# Antibody Fv mutations against an Actinomadura bangladeshensis DUF317 protein

The binder covered a helix near the N-terminus of the DUF317 domain-containing protein, the loop leading into it, neighbouring strands and loops, and the C-terminal tail.

Target: MQADRTWVVPQGDPAAVMDAVLRTLAALNWKDVTRQGWTVHARTGSRLAFRLWGAYLAPGRRRFPVRTTVSVASSPSGPAVTMSVAGDEGWYAVRLPIVDRLLAEAATTLHTALENATIHTANDTGY

Starting Fv: VH: DVQLQESGPGLVKPSQSLSLTCTVTGYSITSMNYWNWIRQFPGNELEWMGYIYGDGNTDYNPSLKSRISITRDTSKNQFFLQLNPVTTEDTATYYCARIDSRPRGGGYWGQGTLVTVSA VL: DIKMTQSPSLMSASPGEKVTMTCSASSSISNVYWYQQKPRSSPKPWIYLTSNLASGVPARFSGSGSGTSYSLTISSMEAEDAATYYCQQRTVELYTFGAGTKLEIK

Computed backbone of the complex, before any changes:
Amino acid sequence: MQADRTWVVPQGDPAAVMDAVLRTLAALNWKDVTRQGWTVHARTGSRLAFRLWGAYLAPGRRRFPVRTTVSVASSPSGPAVTMSVAGDEGWYAVRLPIVDRLLAEAATTLHTALENATIHTANDTGY
Amino acid sequence: DVQLQESGPGLVKPSQSLSLTCTVTGYSITSMNYWNWIRQFPGNELEWMGYIYGDGNTDYNPSLKSRISITRDTSKNQFFLQLNPVTTEDTATYYCARIDSRPRGGGYWGQGTLVTVSA
Amino acid sequence: DIKMTQSPSLMSASPGEKVTMTCSASSSISNVYWYQQKPRSSPKPWIYLTSNLASGVPARFSGSGSGTSYSLTISSMEAEDAATYYCQQRTVELYTFGAGTKLEIK
């Protein structure tokens, strides 16, 4: 189960865009952040908390385990950002409507935050 | 007040290793910034060599990738260049620099150190 | 790799003259960065993201361009503007400098 998003930052700077990605992941409390060149991997949520409370209880829903990969590439129109979000439940990833919805919500939340932060690197407002 | 200063031998023999140190004061090299090595050849051409980012990740000029290593010692707030092996074509002034996407505080370049590669 | 070509390699201007120098990329890029270098000094950031002045740069400087063609303009030359100016592009693969334009005062 995976959700993908791609957008371009017109007039952006690749290093500034990557910095915005890293700062956004930190601000949203993503963990295990690793960077390989222009690709970043990170995780959030808790397999243990999700196993304890499940998808139908708020503690479980707030702790839904997700992994992301974010890449920055050059393009003629500006840096292109590719975001991939997948469930990080491990061996018991069951295809339920609630789990699909939790994944979509996580992907939308991250995408909105990343797009806003990366687009702001192109605006000369003090960033 | 951020200050960068290069240090190392000014003369290196061909086929040996070039090693330089950049000492940073007034700012942590573990911050989310890019810590670069750039060189300027006798004809004034500038070449970006590579960087180490605040998290320790590196990226190198593809033309140098087989010969270059950039490392750091966070306890001393220093980062290092190693280029091995060298030839006379590596004779240049070597700069360390923090290159920001938005350089609001001006430039953070060292004063440069000349390295001559000769027998 | 993207090659950056600066033109002219050398130019002179009298005080008060308008100065324009160019930087061309071998393929389309998003932004250009300009540096000023005086003798015995390291390069200084001058213009970033094509058109934004770095801290301390006089307002007589401007930058413009898009795609493969970029320029740095001085609206009215002053003696302190005599220097070598370098353009730079930044991709995820490589940062590449132009060969520089040396600007002299007449």
């Amino acid at each position: 189960m995976q959700a993908d998003r791609t957008w371009v930052v017109p007039q952006g700077d690749p290093a500034a865009v990557m910095d915005a990605v890293l700062r956004t992941l930190a601000a949203l409390n993503w963990k295990d952040v690793t960077r390989q060149g222009w690709t970043v991997h990170a995780r959030t949520g808790s397999r243990l908390a999700f196993r304890l409370w499940g998808a139908y209880l708020a503690p479980g829903r707030r702790r839904f385990p997700v992994r992301t990969t974010v890449s920055v590439a050059s393009s003629p129109s500006g840096p292109a950002v590719t975001m991939s979000v997948a469930g990080d439940e491990g061996w018991y990833a069951v295809r339920l409507p609630i789990v699909d919805r939790l994944l979509a919500e996580a992907a939308t939340t991250l995408h909105t935050a990343l797009e806003n932060a990366t687009i702001h690197t192109a605006n000369d407002t003090g960033y | 007040d951020v200050q960068l200063q290069e240090s190392g031998p000014g003369l290196v023999k061909p086929s040996q290793s070039l090693s330089l140190t950049c000492t940073v004061t007034g700012y942590s090299i573990t911050s989310m910034n890019y810590w670069n090595w750039i060189r300027q050849f006798p004809g004034n051409e500038l070449e970006w060599m590579g960087y180490i980012y605040g998290d320790g990740n590196t990226d190198y000029n593809p033309s140098l990738k087989s010969r270059i290593s950039i490392t750091r010692d966070t306890s001393k707030n220093q980062f290092f260049l190693q280029l091995n092996p060298v030839t006379t074509e590596d004779t240049a002034t070597y700069y360390c620099a923090r290159i920001d996407s938005r350089p609001r505080g001006g430039g953070y370049w060292g004063q440069g150190t000349l390295v001559t590669v000769s027998a | 790799d993207i090659k950056m070509t600066q033109s002219p390699s050398l130019m002179s201007a009298s005080p008060g003259e308008k100065v324009t120098m160019t930087c061309s990329a071998s393929s389309s890029i998003s932004n250009v960065y300009w540096y000023q270098q005086k003798p015995r000094s390291s390069p200084k950031p001058w213009i970033y993201l094509t058109s934004n002045l770095a801290s301390g740069v006089p307002a007589r400087f401007s930058g413009s361009g898009s795609g493969t063609s970029y320029s740095l303009t001085i609206s009215s030359m002053e003696a302190e503007d005599a220097a070598t100016y370098y353009c730079q592009q930044r991709t995820v693969e490589l940062y590449t400098f132009g060969a520089g334009t040396k600007l002299e005062i007449k």

Structures and outcomes were all computed, and none was measured in an experiment. Binder residues are marked HC (heavy chain) or LC (light chain) and numbered sequentially along each chain; unmarked residues belong to the target. Each design was made from the best so far, the incumbent, and compared with it.

## HC N57E/R102Y and LC I29E

HC Asn57 lay against Arg35 and hydrogen-bonded to its backbone. HC Arg102 bonded to the Thr121 backbone and rested on Asp124 and Tyr127, while LC Ile29 grazed Pro76. Predicted binding was greatly reduced. No reliable complex emerged, and the loss could not be assigned to any one mutation.

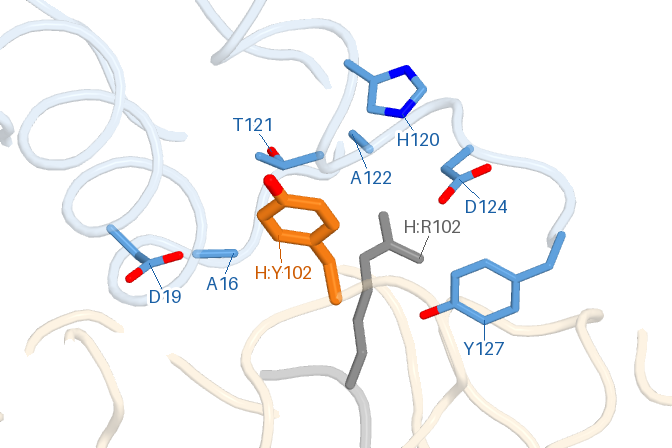
HC R102Y near Asp19, Thr121, Asp124 and Tyr127, with the old side chain gray, the new one orange and target residues blue. Here and below, any dashes link polar atoms that lie close in one sampled model; some don't hold up in repeat predictions, and the text doesn't count them.

## HC Y51L

HC Tyr51, in CDR-H2, hydrogen-bonded to Arg35. With leucine, the design was predicted to bind far worse and could not be placed with confidence. Leucine lacks both the hydroxyl and the flat ring, and either might have mattered.

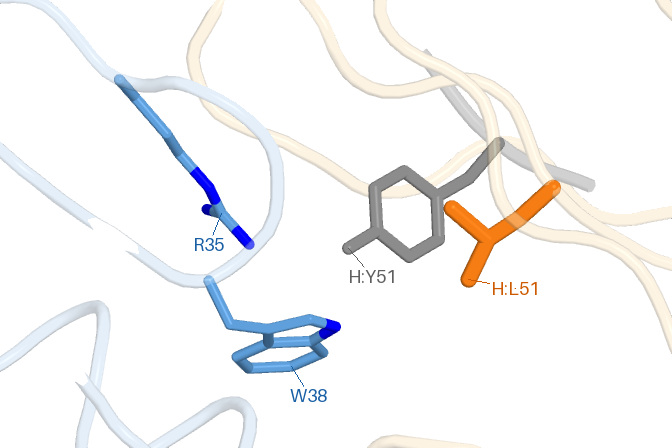
HC Y51L beside Arg35 and Trp38.

## HC Y53K

HC Tyr53 hydrogen-bonded to Asp19 and leaned on Leu22, both on the helix. Computed binding went down sharply with lysine, leaving no dependable pose. Although lysine could in principle pair with Asp19, it probably covered Leu22 poorly and brought a positive charge near Arg35.

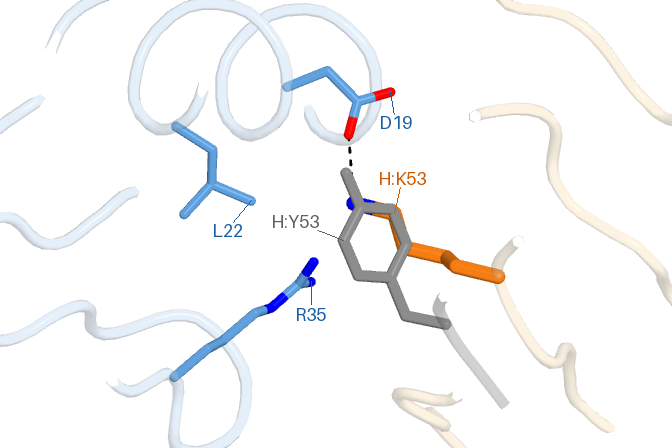
HC Y53K with Asp19, Leu22 and Arg35.

## LC N31T

LC Asn31, in CDR-L1, hydrogen-bonded to the backbone of Gln11 and Gly12. The threonine design was superior by the score and became the incumbent. LC Thr31 only brushed those residues, but neighbouring LC Ser30 gained a bond to the Gly12 backbone. The compact side chain may have let the two loops fit together better.

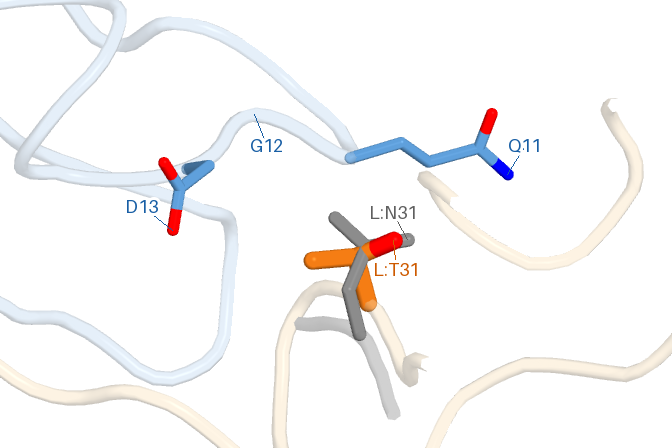
LC N31T next to Gln11, Gly12 and Asp13.

## HC Y53I

Isoleucine replaced HC Tyr53, the partner of Asp19 and Leu22. This design was expected to be a much weaker binder. HC Ile53 rested on Arg35 and made neither helix contact, suggesting that hydrophobicity was not enough without tyrosine's reach and hydroxyl.

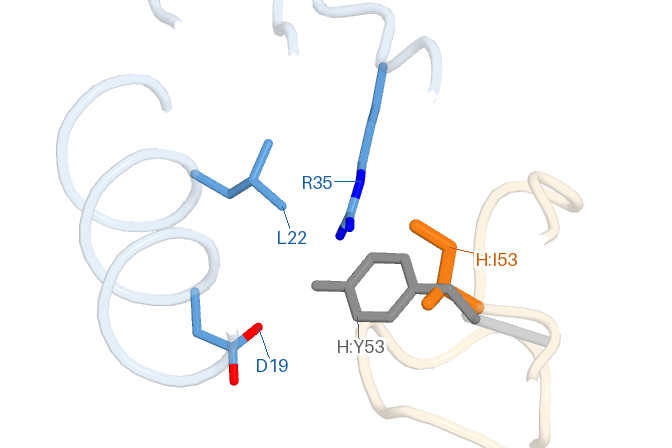
HC Y53I among Asp19, Leu22 and Arg35.

## HC Y53N

Asparagine was placed at the same site against Asp19 and Leu22. Predicted binding fell steeply, and the placement was uncertain. All three replacements were consistent with HC Tyr53 doing two jobs, covering a hydrophobic side chain while donating a hydrogen bond to an acid.

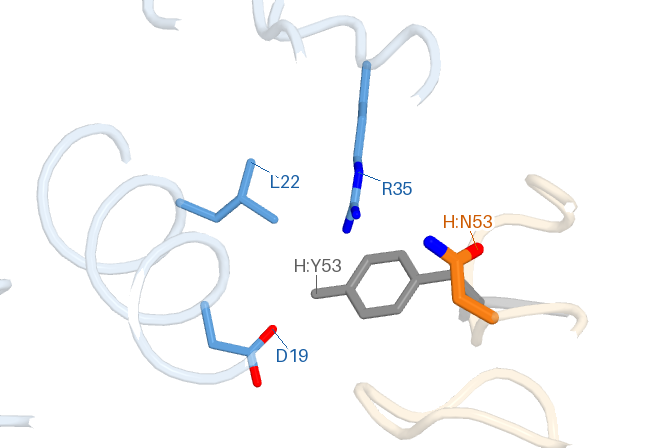
HC Y53N shown with Asp19, Leu22 and Arg35.

## LC I29L/Y33L/R90Y

LC Tyr33 packed against Asp13, LC Arg90 lightly touched Asp13 and Pro14, and LC Ile29 skimmed Pro76. The design was far inferior by the score and gave no trustworthy complex. Changing two neighbours of Asp13 may have disrupted that site, but the mutations were not tested separately.

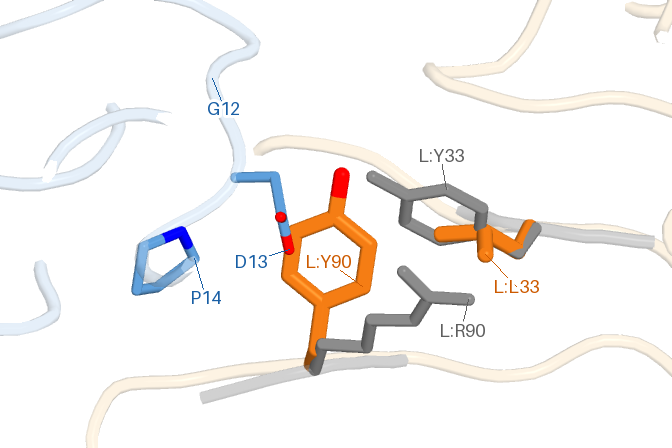
LC R90Y and Y33L near Gly12, Asp13 and Pro14, with the variant laid onto the earlier design's pose.

## LC Y95R

LC Tyr95, in CDR-L3, made only glancing contact with Ala15. Arginine improved predicted binding and was carried forward. It formed a salt bridge with Asp13, and giving that acid a charged partner was the likely benefit. Elsewhere, Arg35 traded its hydrogen bond with HC Tyr34 for one with HC Asn57 and a salt bridge with HC Asp55. HC Tyr34 bonded to the Ala15 backbone, while LC Ser30 lost its bond to Gly12 and LC Tyr33 its packing on Asp13.

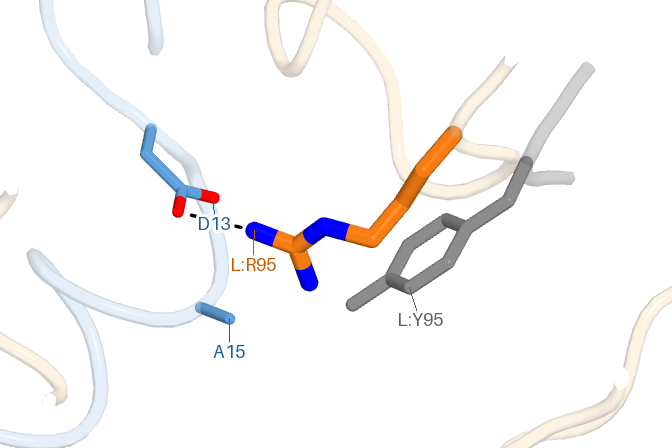
LC Y95R with Asp13 and Ala15.

## LC L49G

LC Leu49, in CDR-L2, sat against Ala122 near the C-terminus. Computed binding went down with glycine. The position kept no stable target contact, and the packing of HC Pro103 on Thr121 and the bridge from HC Asp55 to Arg35 also disappeared. Removing the side chain probably left a gap over a small nonpolar patch.

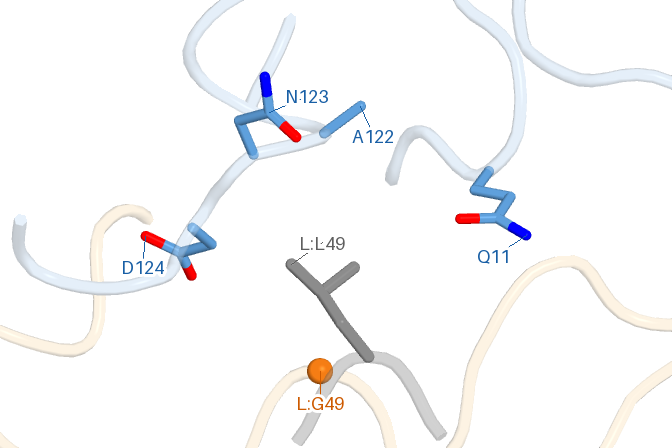
LC L49G near Gln11, Ala122, Asn123 and Asp124.

## HC Y51F

In this incumbent, HC Tyr51 no longer bonded to Arg35 and just brushed Ala15 and Trp38. Phenylalanine left predicted binding essentially unchanged, so tyrosine stayed. HC Phe51 packed against Trp38, and Arg35 switched from HC Asp55 back to HC Tyr34. Taken with HC Y51L, this suggested that the ring mattered more than the hydroxyl, although the two were tested in different backgrounds.

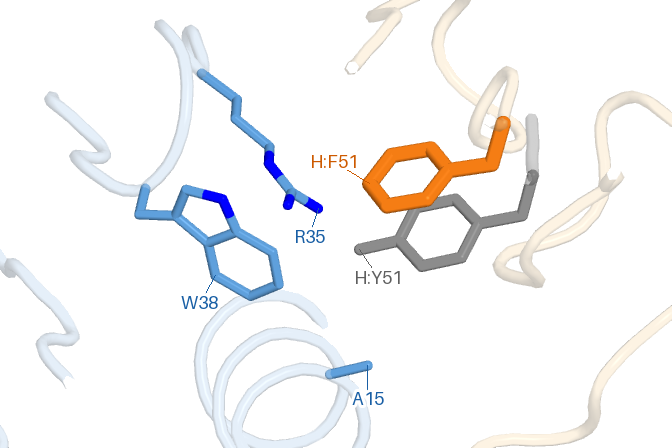
HC Y51F beside Ala15, Arg35 and Trp38.

## HC Y34Q

HC Tyr34, in CDR-H1, lay on Ala15 and hydrogen-bonded to its backbone. The glutamine design was predicted to bind much worse, with no convincing pose. Glutamine can donate hydrogen bonds, but it presumably could not replace a broad, rigid ring against the helix.

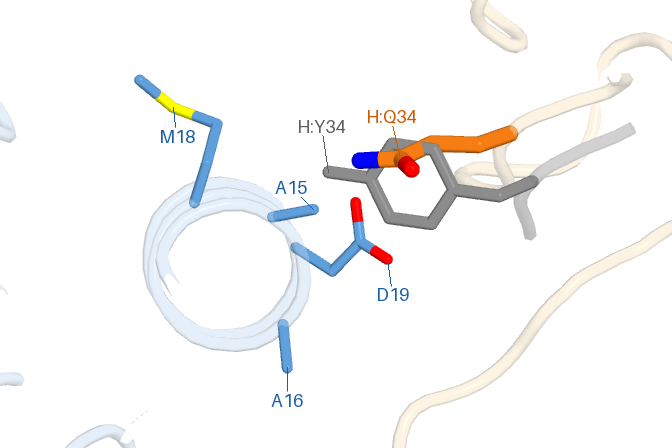
HC Y34Q with Ala15, Ala16, Met18 and Asp19.

## HC M32F/R104H and LC R90V

HC Met32 packed against Leu22 and Arg23, with a backbone hydrogen bond to Arg23. HC Arg104 formed a salt bridge with Asp124, and LC Arg90 rested on Asp13. The design was expected to be a stronger binder and took over as incumbent.

HC Phe32 kept methionine's contacts and extended to Ala26. HC His104 gave up the bridge and lay on Gly126, while LC Val90 still touched Asp13. HC Arg102 gained a salt bridge with Asp19, which HC Ser101 no longer contacted. Wider coverage of the helix may have helped, but no mutation could be credited alone.

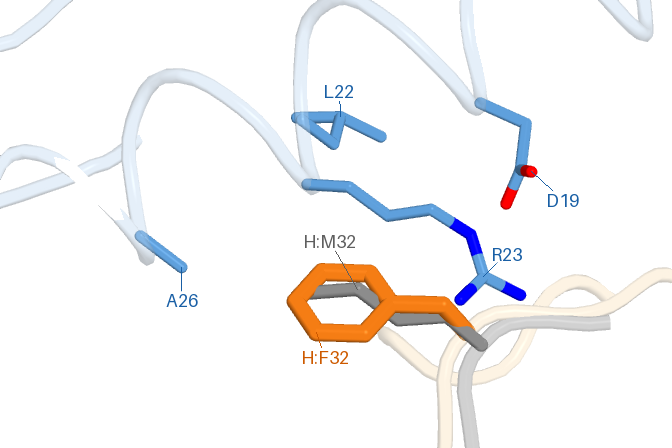
HC M32F against Asp19, Leu22, Arg23 and Ala26.

## LC V92L

LC Val92 nestled among Pro14, Trp38, Ala73 and Ser74, and its backbone hydrogen-bonded to Trp38 and Ser74. Leucine was about level by the score and was not adopted. It packed against the same residues without the backbone bonds, and HC Arg102 lost its bridge to Asp19. New packing by HC His104 on Thr125 and LC Ser30 on Gln11 may have offset these losses.

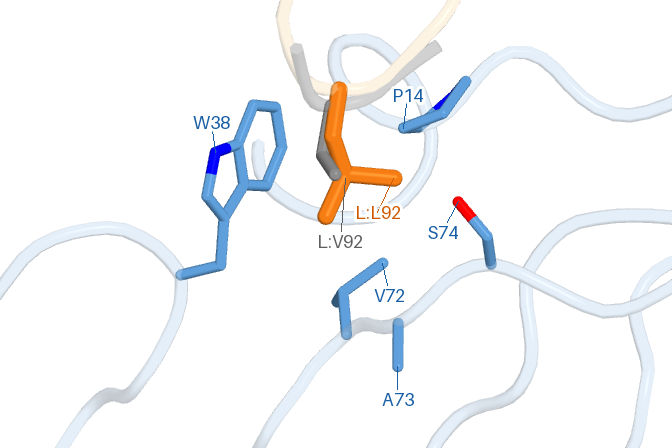
LC V92L among Pro14, Trp38, Val72, Ala73 and Ser74.

## HC H104D and LC S30T/R95K

HC His104 lay on Gly126, LC Ser30 bonded to the Gly12 backbone, and LC Arg95 paired with Asp13. Computed binding dropped a long way. The binder shifted, none of the new residues held a lasting contact, and the salt bridges to Asp19 and Arg35 were lost. An aspartate near Asp124 or lysine's shorter reach might have contributed, but their effects could not be separated.

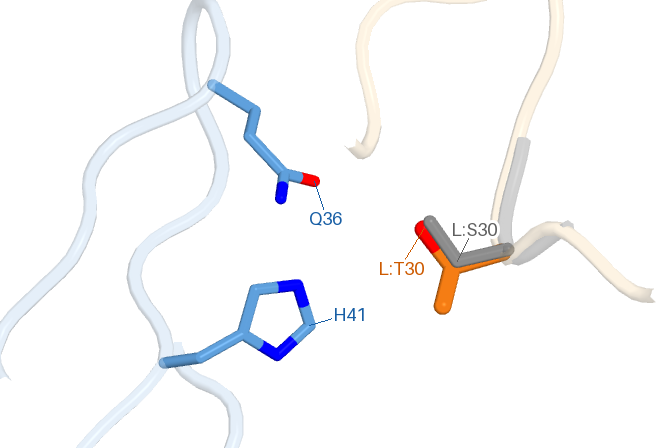
LC S30T near Gln36 and His41, with the old binder laid onto the new pose.

## HC Y27N/P103Y and LC R95K

HC Tyr27 grazed Arg23, HC Pro103 packed along Asn123, Asp124 and Thr125, and LC Arg95 bridged to Asp13. Predicted binding was severely reduced, and no pose could be trusted. Replacing proline may have reshaped CDR-H3. LC R95K was shared with the previous design, which cast suspicion on it without isolating it.

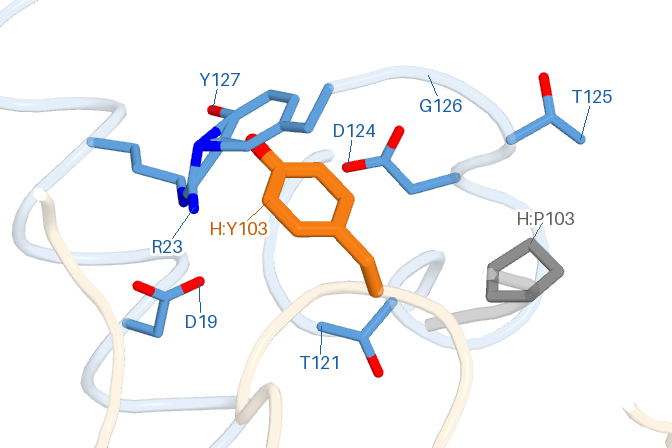
HC P103Y near Asp19, Arg23 and the Asp124 to Tyr127 tail, with the variant laid onto the earlier design's pose.

## HC D100T

HC Asp100, in CDR-H3, had no persistent contact with the target. The threonine design was predicted to bind far worse and lacked a reliable pose. Target contacts did not explain this; the aspartate may have supported the loop's shape.

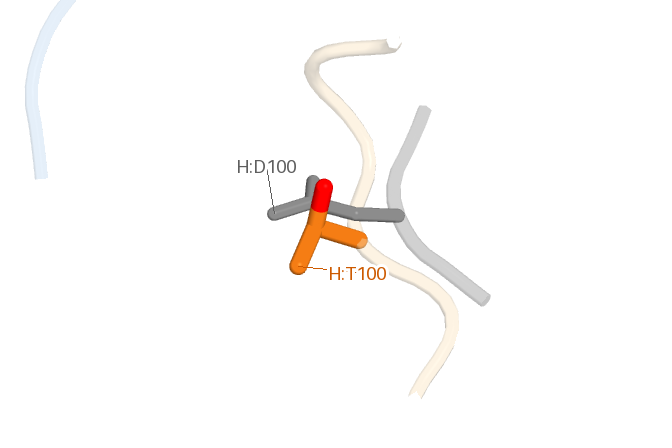
HC D100T, with the variant laid onto the earlier design's pose and no target residue close enough to draw.

## The final design

The best design carried HC M32F/R104H and LC N31T/R90V/Y95R. It was predicted to bind far better than the starting Fv, and its interface was modelled with confidence.

Final Fv: VH: DVQLQESGPGLVKPSQSLSLTCTVTGYSITSFNYWNWIRQFPGNELEWMGYIYGDGNTDYNPSLKSRISITRDTSKNQFFLQLNPVTTEDTATYYCARIDSRPHGGGYWGQGTLVTVSA VL: DIKMTQSPSLMSASPGEKVTMTCSASSSISTVYWYQQKPRSSPKPWIYLTSNLASGVPARFSGSGSGTSYSLTISSMEAEDAATYYCQQVTVELRTFGAGTKLEIK

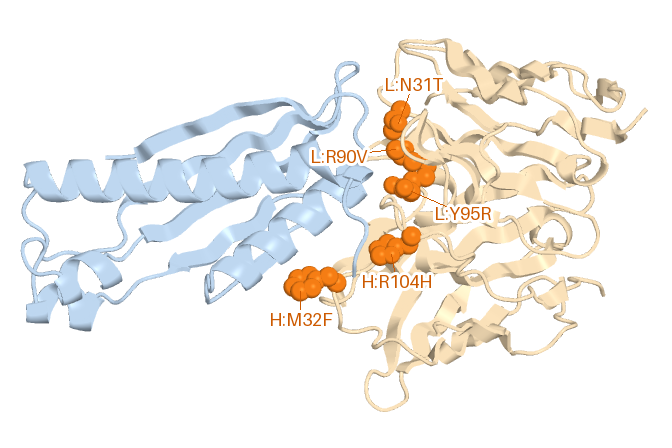
The final complex, with the target pale blue, the binder pale orange and side chains that differ from the start as orange spheres.

## What the target wants from a binder

The predictions favored aromatic side chains along the helix: HC Tyr34 on Ala15, and HC Tyr53 spanning Asp19 and Leu22. HC Phe32 extended this cover to Ala26, though it was tested only in combination. HC position 51, near Trp38, accepted tyrosine or phenylalanine.

Charged target residues were met by opposite charges. LC Arg95 paired with Asp13, the best-supported case, and LC Tyr33 added a hydrogen bond there. HC Asp55 paired with Arg35, and HC Arg102 with Asp19 and Asp124, despite lying close to the like-charged Arg23.

Around the edges, the predictions favored threonine over asparagine at LC position 31 beside Gln11, leucine over glycine at LC position 49 against Ala122, and either valine or leucine at LC position 92 between Pro14 and Trp38.

The changes to avoid were nonaromatic replacements at HC positions 34, 51 and 53, removal of the LC Leu49 side chain, and threonine in place of HC Asp100, even though that residue made no steady target contact. Lysine at LC position 95 remained doubtful, having appeared only in combinations with much lower predicted binding.